# Side-chain edits in a minibinder for MazG nucleotide pyrophosphohydrolase

Target sequence: MPDHSAAVRAFHEAIGMELPDTPQLPSLAVQALRQTLLQEEYTELQAAVNAGDLVAIAQEAADLLYVTYGLCLTYGIDLNPVFAEVHRANLAKTTGPRRADGKQLKPADWQPPDVASVLAQQAPPFRDA

Starting binder sequence: SESYNERKRKRALKSLEEFVEEFFKKLEELKDSGELSEEEVEEAKKEMEDLLGYALLYIMFMF

Predicted starting complex, target first:
């Protein structure tokens, strides 16, 4: 399976965009620009859905995913392990009991996603001075 | 098709242009209110101008 974070990183490096080494907030200018790019791709996907254009829907969904990975990279985030932790928590919710009225309950030992720990593991290794 | 992708690029470029106008307008408002100094506004404008070079490449290659 392709590594989406690595693929999107290679593209940003190819066009010369500087990317942080560790999770951090970039400048307000970068934050604003990335939000605009994200909104444009969402708007394109929405228009494709409204047109009923399956090929365009698939393309715009991939582009929205691409720009989402790009946003995370400008924040120094490797999204792959974050997605995996969110997926673990989501899937675990479905294993709980059902109440007599049919409501799906999460299991008693369910844990929410620990994204803070995932991001902490993305710090650069220590080096001797 | 080429026609679809060409129209998408034109929309994205127009959206980027509108974003830049609003961003600079917001910086001037923050300067007028005293929330940002003149030096901070000029620094933010210069940074956005540099970022726009990458954004144009992004749109031309992604869209």
């Amino acid at each position: 399976m392709p590594d989406h974070s690595a693929a999107v990183r290679a593209f940003h490096e190819a066009i010369g965009m500087e990317l942080p080494d560790t999770p951090q907030l970039p400048s307000l200018a970068v934050q604003a620009l990335r939000q605009t790019l994200l909104q444009e791709e969402y708007t394109e996907l929405q228009a494709a859905v409204n047109a009923g254009d399956l090929v365009a829907i698939a393309q715009e969904a991939a582009d929205l995913l691409y720009v989402t990975y790009g946003l995370c990279l400008t924040y120094g985030i490797d999204l792959n392990p974050v997605f995996a932790e969110v997926h673990r928590a989501n899937l675990a919710k479905t294993t709980g009991p059902r109440r007599a009225d049919g409501k799906q309950l999460k299991p008693a030992d369910w844990q929410p996603p620990d994204v803070a720990s995932v991001l902490a593991q993305q710090a650069p290794p220590f080096r001797d001075a | 098709s080429e026609s679809y992708n060409e129209r998408k690029r034109k929309r994205a470029l127009k959206s980027l242009e509108e974003f830049v106008e609003e961003f600079f307008k917001k910086l001037e408002e923050l300067k007028d209110s005293g929330e940002l100094s003149e030096e901070e506004v000029e620094e933010a404008k210069k940074e956005m101008e540099d970022l726009l070079g990458y954004a144009l490449l992004y749109i031309m290659f992604m869209f």

The target is a MazG nucleotide pyrophosphohydrolase from the Terrabacteria group, and the binder is a 63-residue design that meets it with two helices. The largely helical site includes a hydrophobic stretch from target Leu28 to Leu37, a second hydrophobic area around Phe11, Ile15, Tyr66 and Val67, and an acidic patch formed by Glu40, Glu41, Glu44, Glu60 and Asp63.

All structures and binding effects described here are computed predictions, not experimental measurements. Each mutant is compared with the parent sequence, meaning the best design up to that point, and every edit is made in the binder.

## The hydrophobic surfaces

The first mutant combines Phe19Ala and Phe23Met in the first helix. In the parent sequence, Phe19 lies against target Ala32, Leu33 and Thr36, and Phe23 against target Ala29 and Ala32. Predicted binding is reduced. Ala19 reaches only Thr36, while Met23 shifts to target Leu28. The rings probably cover this shallow surface better than their replacements, although the two effects cannot be separated.

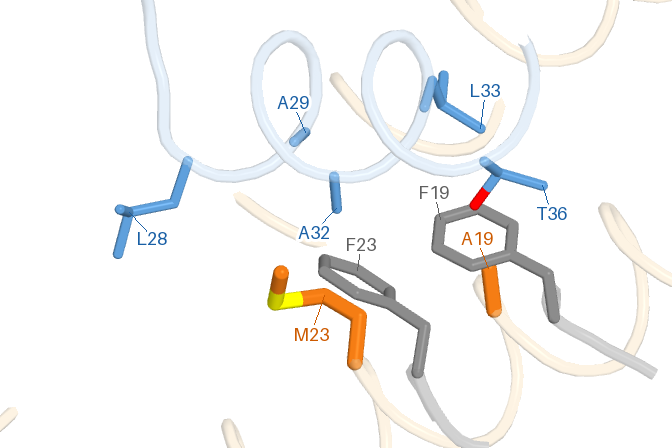
Phe19Ala and Phe23Met beside target Leu28, Ala29, Ala32, Leu33 and Thr36, with old side chains in gray, new ones in orange and target residues in blue. In every panel, a dashed line is a polar contact in that particular model; the text goes by what most predictions agree on, which may be fewer bonds.

Leu51Ser replaces a leucine in the second helix that rests on target Ala29 and Val30. The mutant ranks lower. Its modelled pose is too uncertain to assign contacts to the serine, but a small polar side chain is plausibly a poor partner for these nonpolar residues.

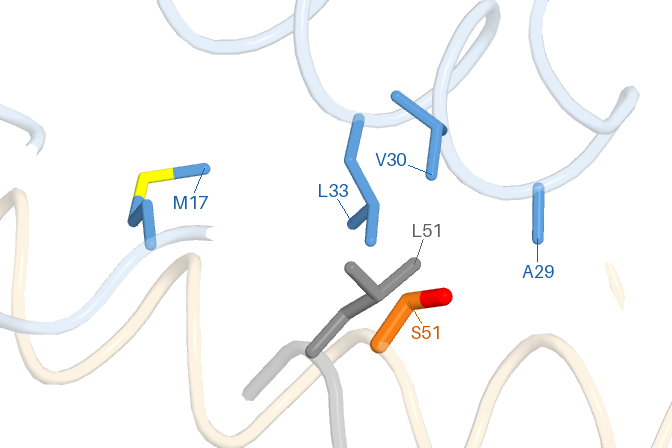
Leu51Ser with target Met17, Ala29, Val30 and Leu33.

Near the end of the same helix, Phe61Leu changes a ring that contacts target Phe11. Predicted binding is essentially unchanged, and the parent sequence stays. Leucine also meets Phe11, suggesting that this contact does not require an aromatic partner.

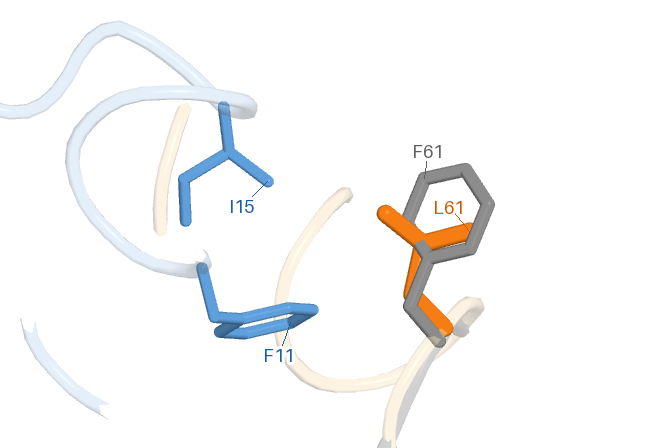
Phe61Leu with target Phe11 and Ile15.

Tyr58Met alters a second-helix residue that spans target Phe11, Ile15, Leu37 and Val67. Predicted binding is improved, and Met58 enters the parent sequence. Methionine keeps only Phe11 and Leu37, and binder Phe63 loses contact with target Glu40, so the contacts alone do not explain the gain. One possibility is that a flexible, nonpolar chain settles here more easily than a rigid ring bearing a hydroxyl.

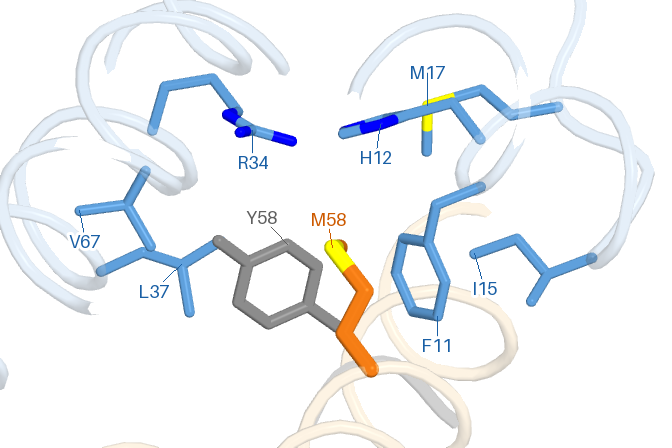
Tyr58Met among target Phe11, Ile15, Leu37, Val67 and their neighbors.

## The acidic patch and neighboring Leu37

Lys8Phe substitutes a first-helix lysine that forms salt bridges with target Glu41, Glu60 and Asp63 and also lies against target Glu44. A large reduction in predicted binding follows. The ring touches target Glu40, Glu41 and Glu44 but can form no salt bridges. It probably shields carboxylates from water while offering no compensating charge.

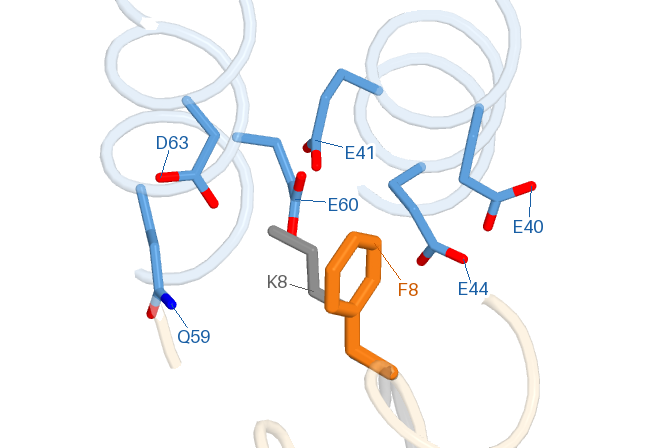
Lys8Phe with target Glu40, Glu41, Glu44, Gln59, Glu60 and Asp63.

Met58His revisits the methionine between target Phe11 and Leu37. This mutant ranks below the parent sequence. Histidine retains Phe11 but not Leu37, and binder Met62 moves from target Phe11 to Asp63 and Val67. As with tyrosine, a ring carrying polar atoms appears to suit this hydrophobic area less well than methionine.

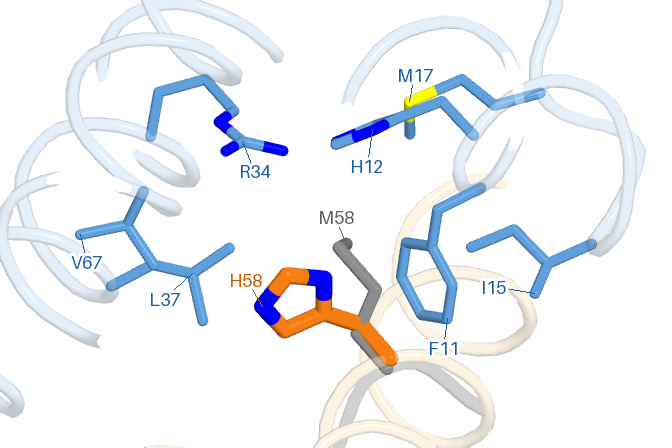
Met58His among target Phe11, Ile15, Leu37, Val67 and nearby residues.

In Ala12Lys, the outgoing residue is a first-helix alanine touching target Glu40. The mutant ranks higher, so Lys12 is carried forward. The lysine forms a salt bridge with target Glu41, and the extra positive charge beside the acidic patch is the likely source of the gain. Elsewhere, binder Tyr4 picks up target Gln59 and binder Phe63 picks up target Asp63, while Met58 loses contact with target Leu37.

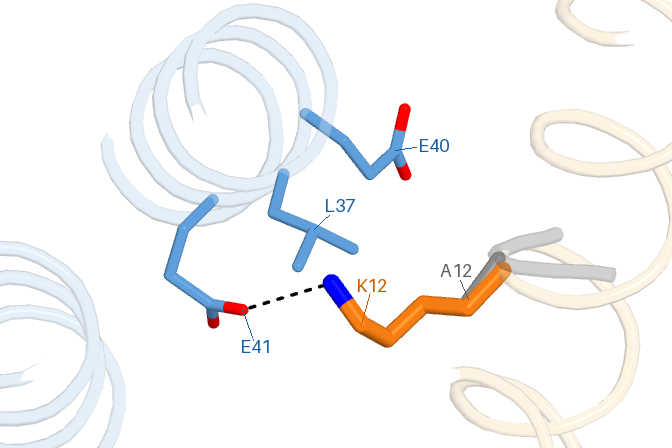
Ala12Lys with target Leu37, Glu40 and Glu41.

## Along the second helix to the C-terminus

Met48Leu is paired with Phe61Leu, changing residues that contact target Ala29 and Phe11, respectively. Together they reduce predicted binding. Leu61 still meets Phe11 and binder Met58 gains target Ile15, but Leu48 only grazes Ala29. Because Phe61Leu was neutral in an earlier background, position 48 is the more likely cause.

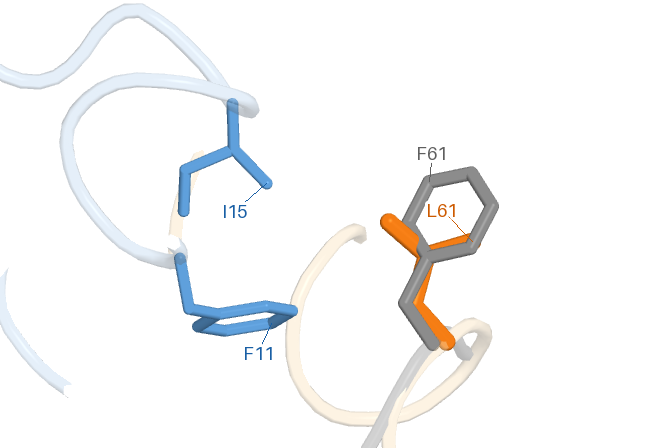
Phe61Leu, one edit of the pair, with target Phe11 and Ile15.

Ala44Ile and Ala55Met enlarge two alanines of the second helix, the former just brushing target Ala29 and the latter resting on target Leu33. The mutant ranks far lower. Ile44 makes no consistent target contact, whereas Met55 touches both Leu33 and Leu37. The contacts do not account for the drop; crowding at either position is possible, but neither edit is isolated.

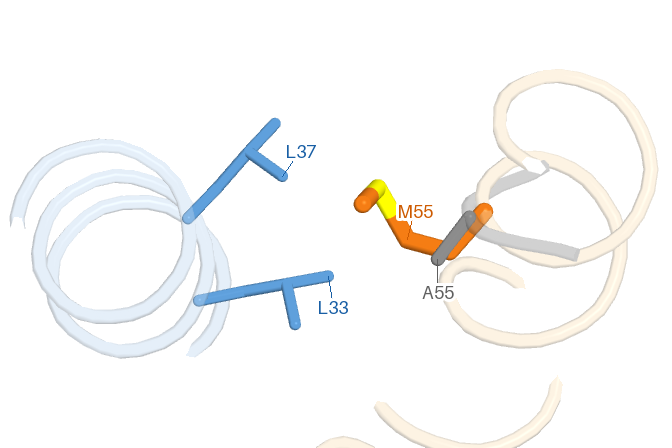
Ala55Met with target Leu33 and Leu37.

Leu16Tyr and Phe63Lys affect a first-helix leucine in marginal contact with target Leu33 and the terminal phenylalanine, which lies against target Glu41 and Asp63. Predicted binding is strongly reduced. Tyr16 reaches target Leu37 and Glu40, and Lys63 forms a salt bridge with Asp63, while binder Tyr4 loses target Gln59. The bulk of tyrosine or the loss of the terminal ring could be responsible. In either case, a new salt bridge does not guarantee a higher rank.

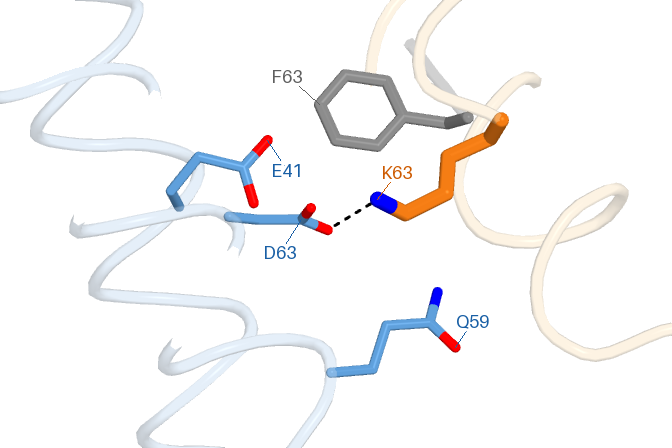
Phe63Lys with target Glu41, Gln59 and Asp63.

## Around target Leu28 to Leu37

Met48Leu on its own again replaces the methionine lying against target Ala29. Predicted binding is reduced. Leu48 has no lasting contact with the target, and new contacts from binder Phe23 to target Leu28 and from Met58 to target Leu37 do not compensate. The longer, unbranched methionine seems to reach Ala29 where leucine falls short, which would also explain the earlier double mutant.

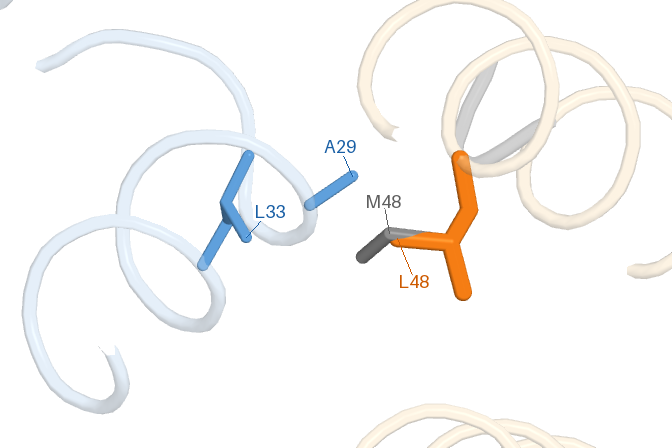
Met48Leu with target Ala29 and Leu33.

Ala44Phe puts a ring in place of the alanine that brushes target Ala29. The result ranks lower than the parent sequence. Phenylalanine does reach target Leu28, so the contacts offer no clear reason for the loss. Added hydrophobic bulk may simply be a poor match for the start of this target helix.

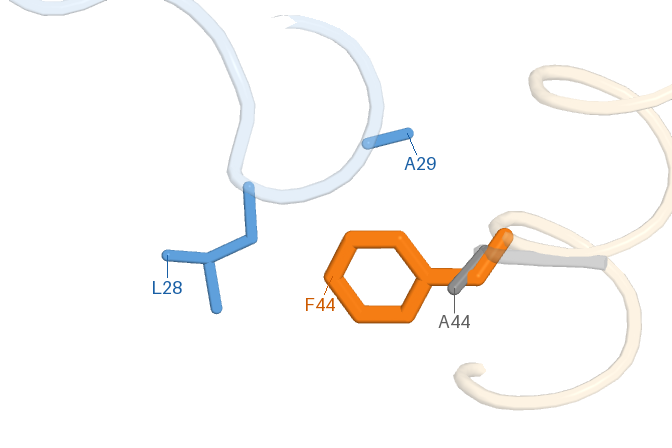
Ala44Phe with target Leu28 and Ala29.

Leu16His changes the leucine at the fringe of target Leu33. Predicted binding stays about the same, and the edit is not kept. Histidine forms a hydrogen bond with target Glu40, and binder Met58 regains target Leu37. The hydrogen bond may do little more than repay the cost of removing water from the two polar groups.

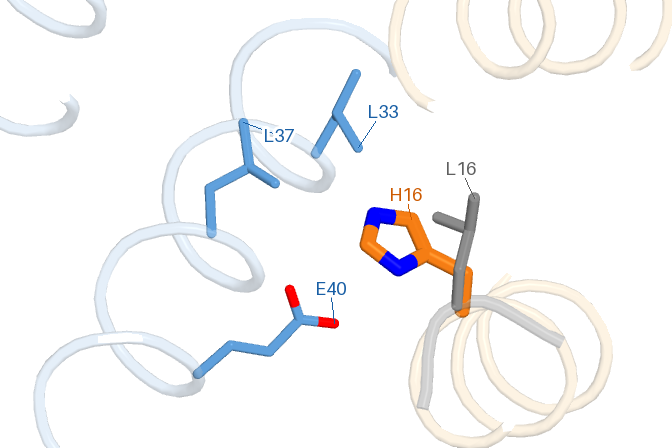
Leu16His with target Leu33, Leu37 and Glu40.

Phe19Ile accompanies Phe61Leu, replacing the ring over target Ala32, Leu33 and Thr36 and the ring beside target Phe11. This combination ranks far below the parent sequence. Leu61 preserves its contact, but Ile19 keeps only Thr36. Given the earlier neutral result for Phe61Leu, position 19 is the probable cause: isoleucine is hydrophobic but appears unable to span the same surface.

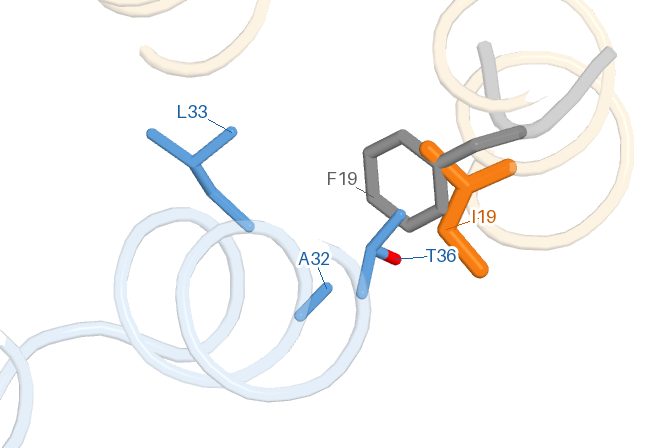
Phe19Ile with target Ala32, Leu33 and Thr36.

## The two ends of the site

Lys8Asn and Phe63Val both face the acidic patch, where Lys8 bridges to target Glu41, Glu60 and Asp63, and Phe63 rests against Glu41 and Asp63. Predicted binding is reduced. Asn8 only skims target Glu44 and Glu60, and Val63 is almost out of reach of its former partners. Loss of the salt bridges fits the Lys8Phe result, though the smaller terminal residue may also contribute.

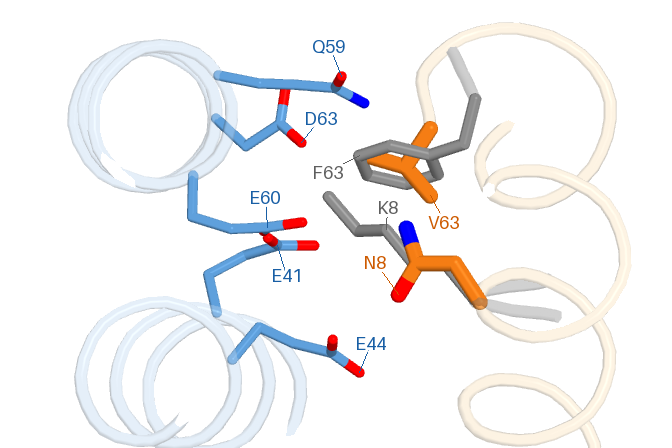
Lys8Asn and Phe63Val with target Glu41, Glu44, Gln59, Glu60 and Asp63.

At the other end of the site, Ala44Glu is combined with Glu47Asn. Binder Ala44 has only glancing contact with target Ala29, while binder Glu47 hydrogen-bonds to target Ser27 and lies against Ala29. Predicted binding is improved, and both edits join the parent sequence.

The binder's new Glu44 sits against target Ser27 and Leu28 and hydrogen-bonds to the backbone of Leu28 and Ala29, whereas Asn47 makes only faint contact. Binder Phe23 and Leu36 also gain target Leu28, and Leu51 gains target Leu33. The first turn of a helix exposes backbone NH groups, which a carboxylate can cap and isoleucine or phenylalanine cannot. Such capping is a plausible reason for the gain, but neither edit is tested alone.

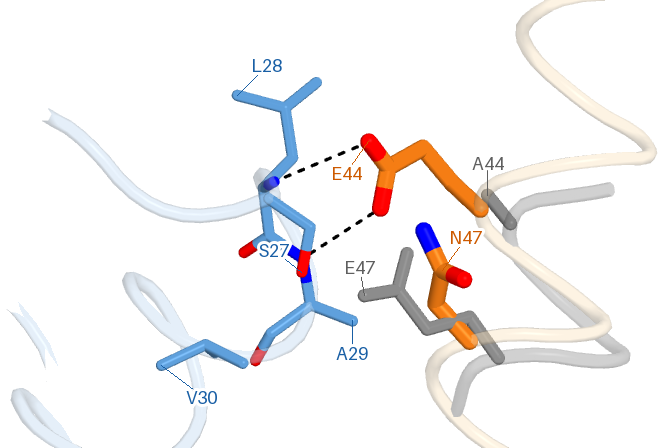
Ala44Glu and Glu47Asn with target Ser27, Leu28, Ala29 and Val30.

## Target Ser27 to Thr36

Phe19Asn introduces a polar side chain where the ring covers target Ala32, Leu33 and Thr36. The mutant ranks lower. Asparagine touches and hydrogen-bonds to Thr36 but leaves the other two behind, and binder Lys12 loses a salt bridge that it makes with target Glu40 in the current parent sequence. Like alanine and isoleucine, asparagine probably covers too little of this surface.

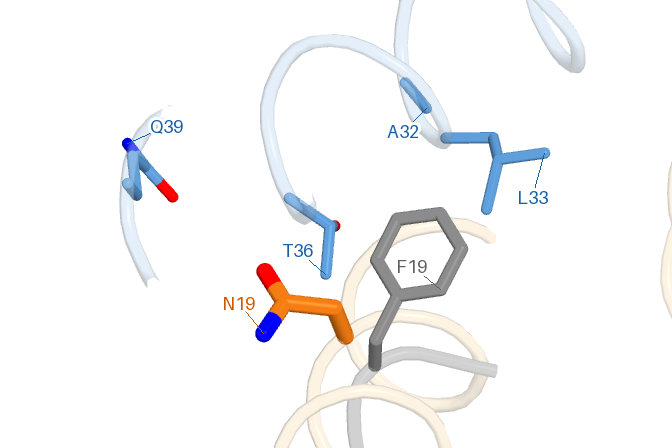
Phe19Asn with target Ala32, Leu33, Thr36 and Gln39.

Phe23Met and Glu44Leu replace the binder ring lying over target Leu28, Ala29 and Ala32 and the binder glutamate bonded to the nearby target backbone. Predicted binding is greatly reduced. Met23 retains only Ala29, and Leu44 has no stable target contact. Binder Phe19 also loses target Thr36, and binder Leu36 loses target Leu28. Both the missing cap and the thinner hydrophobic cover may matter, in unknown proportion.

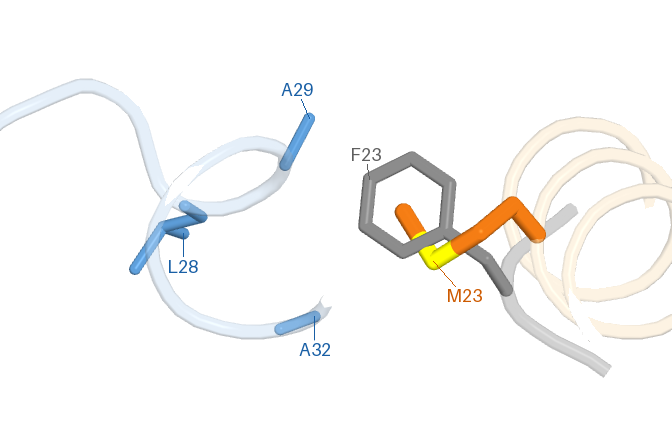
Phe23Met with target Leu28, Ala29 and Ala32.

## The resulting interface

The best design overall carries Ala12Lys, Ala44Glu, Glu47Asn and Tyr58Met. It ranks far above the starting binder, and its interface is predicted with confidence.

Final binder sequence: SESYNERKRKRKLKSLEEFVEEFFKKLEELKDSGELSEEEVEEEKKNMEDLLGYALLMIMFMF

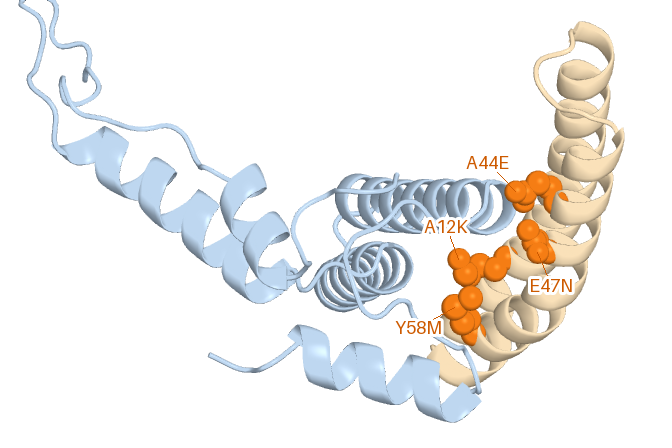
The whole final complex, with the target in pale blue, the binder in pale orange and side chains that differ from the start as orange spheres.

At the target's acidic patch, the predictions favor long, positively charged side chains at binder positions 8 and 12. Binder Arg11, Tyr4, Asn5 and Ser15 add polar contacts there, though none of them is varied. At the start of the target's Leu28 helix, the favored arrangement is a backbone-capping glutamate at binder position 44, accompanied by Asn47.

Over the hydrophobic stretch, the predictions favor broad rings at binder positions 19 and 23, with firmer evidence for 19, together with Met48 and Leu51. Near target Phe11 and Leu37, methionine is preferred to tyrosine or histidine at position 58. Position 61 tolerates leucine as well as phenylalanine, and position 16 tolerates histidine.

The predictions argue against removing the charge at binder position 8, shrinking positions 19 or 51, shortening position 48 to leucine, or placing hydrophobic bulk at position 44. Ala55 and Phe63 are reasonable to keep, although they are changed only alongside other edits. Throughout, matching the local charge and shape appears to count for more than simply adding contacts.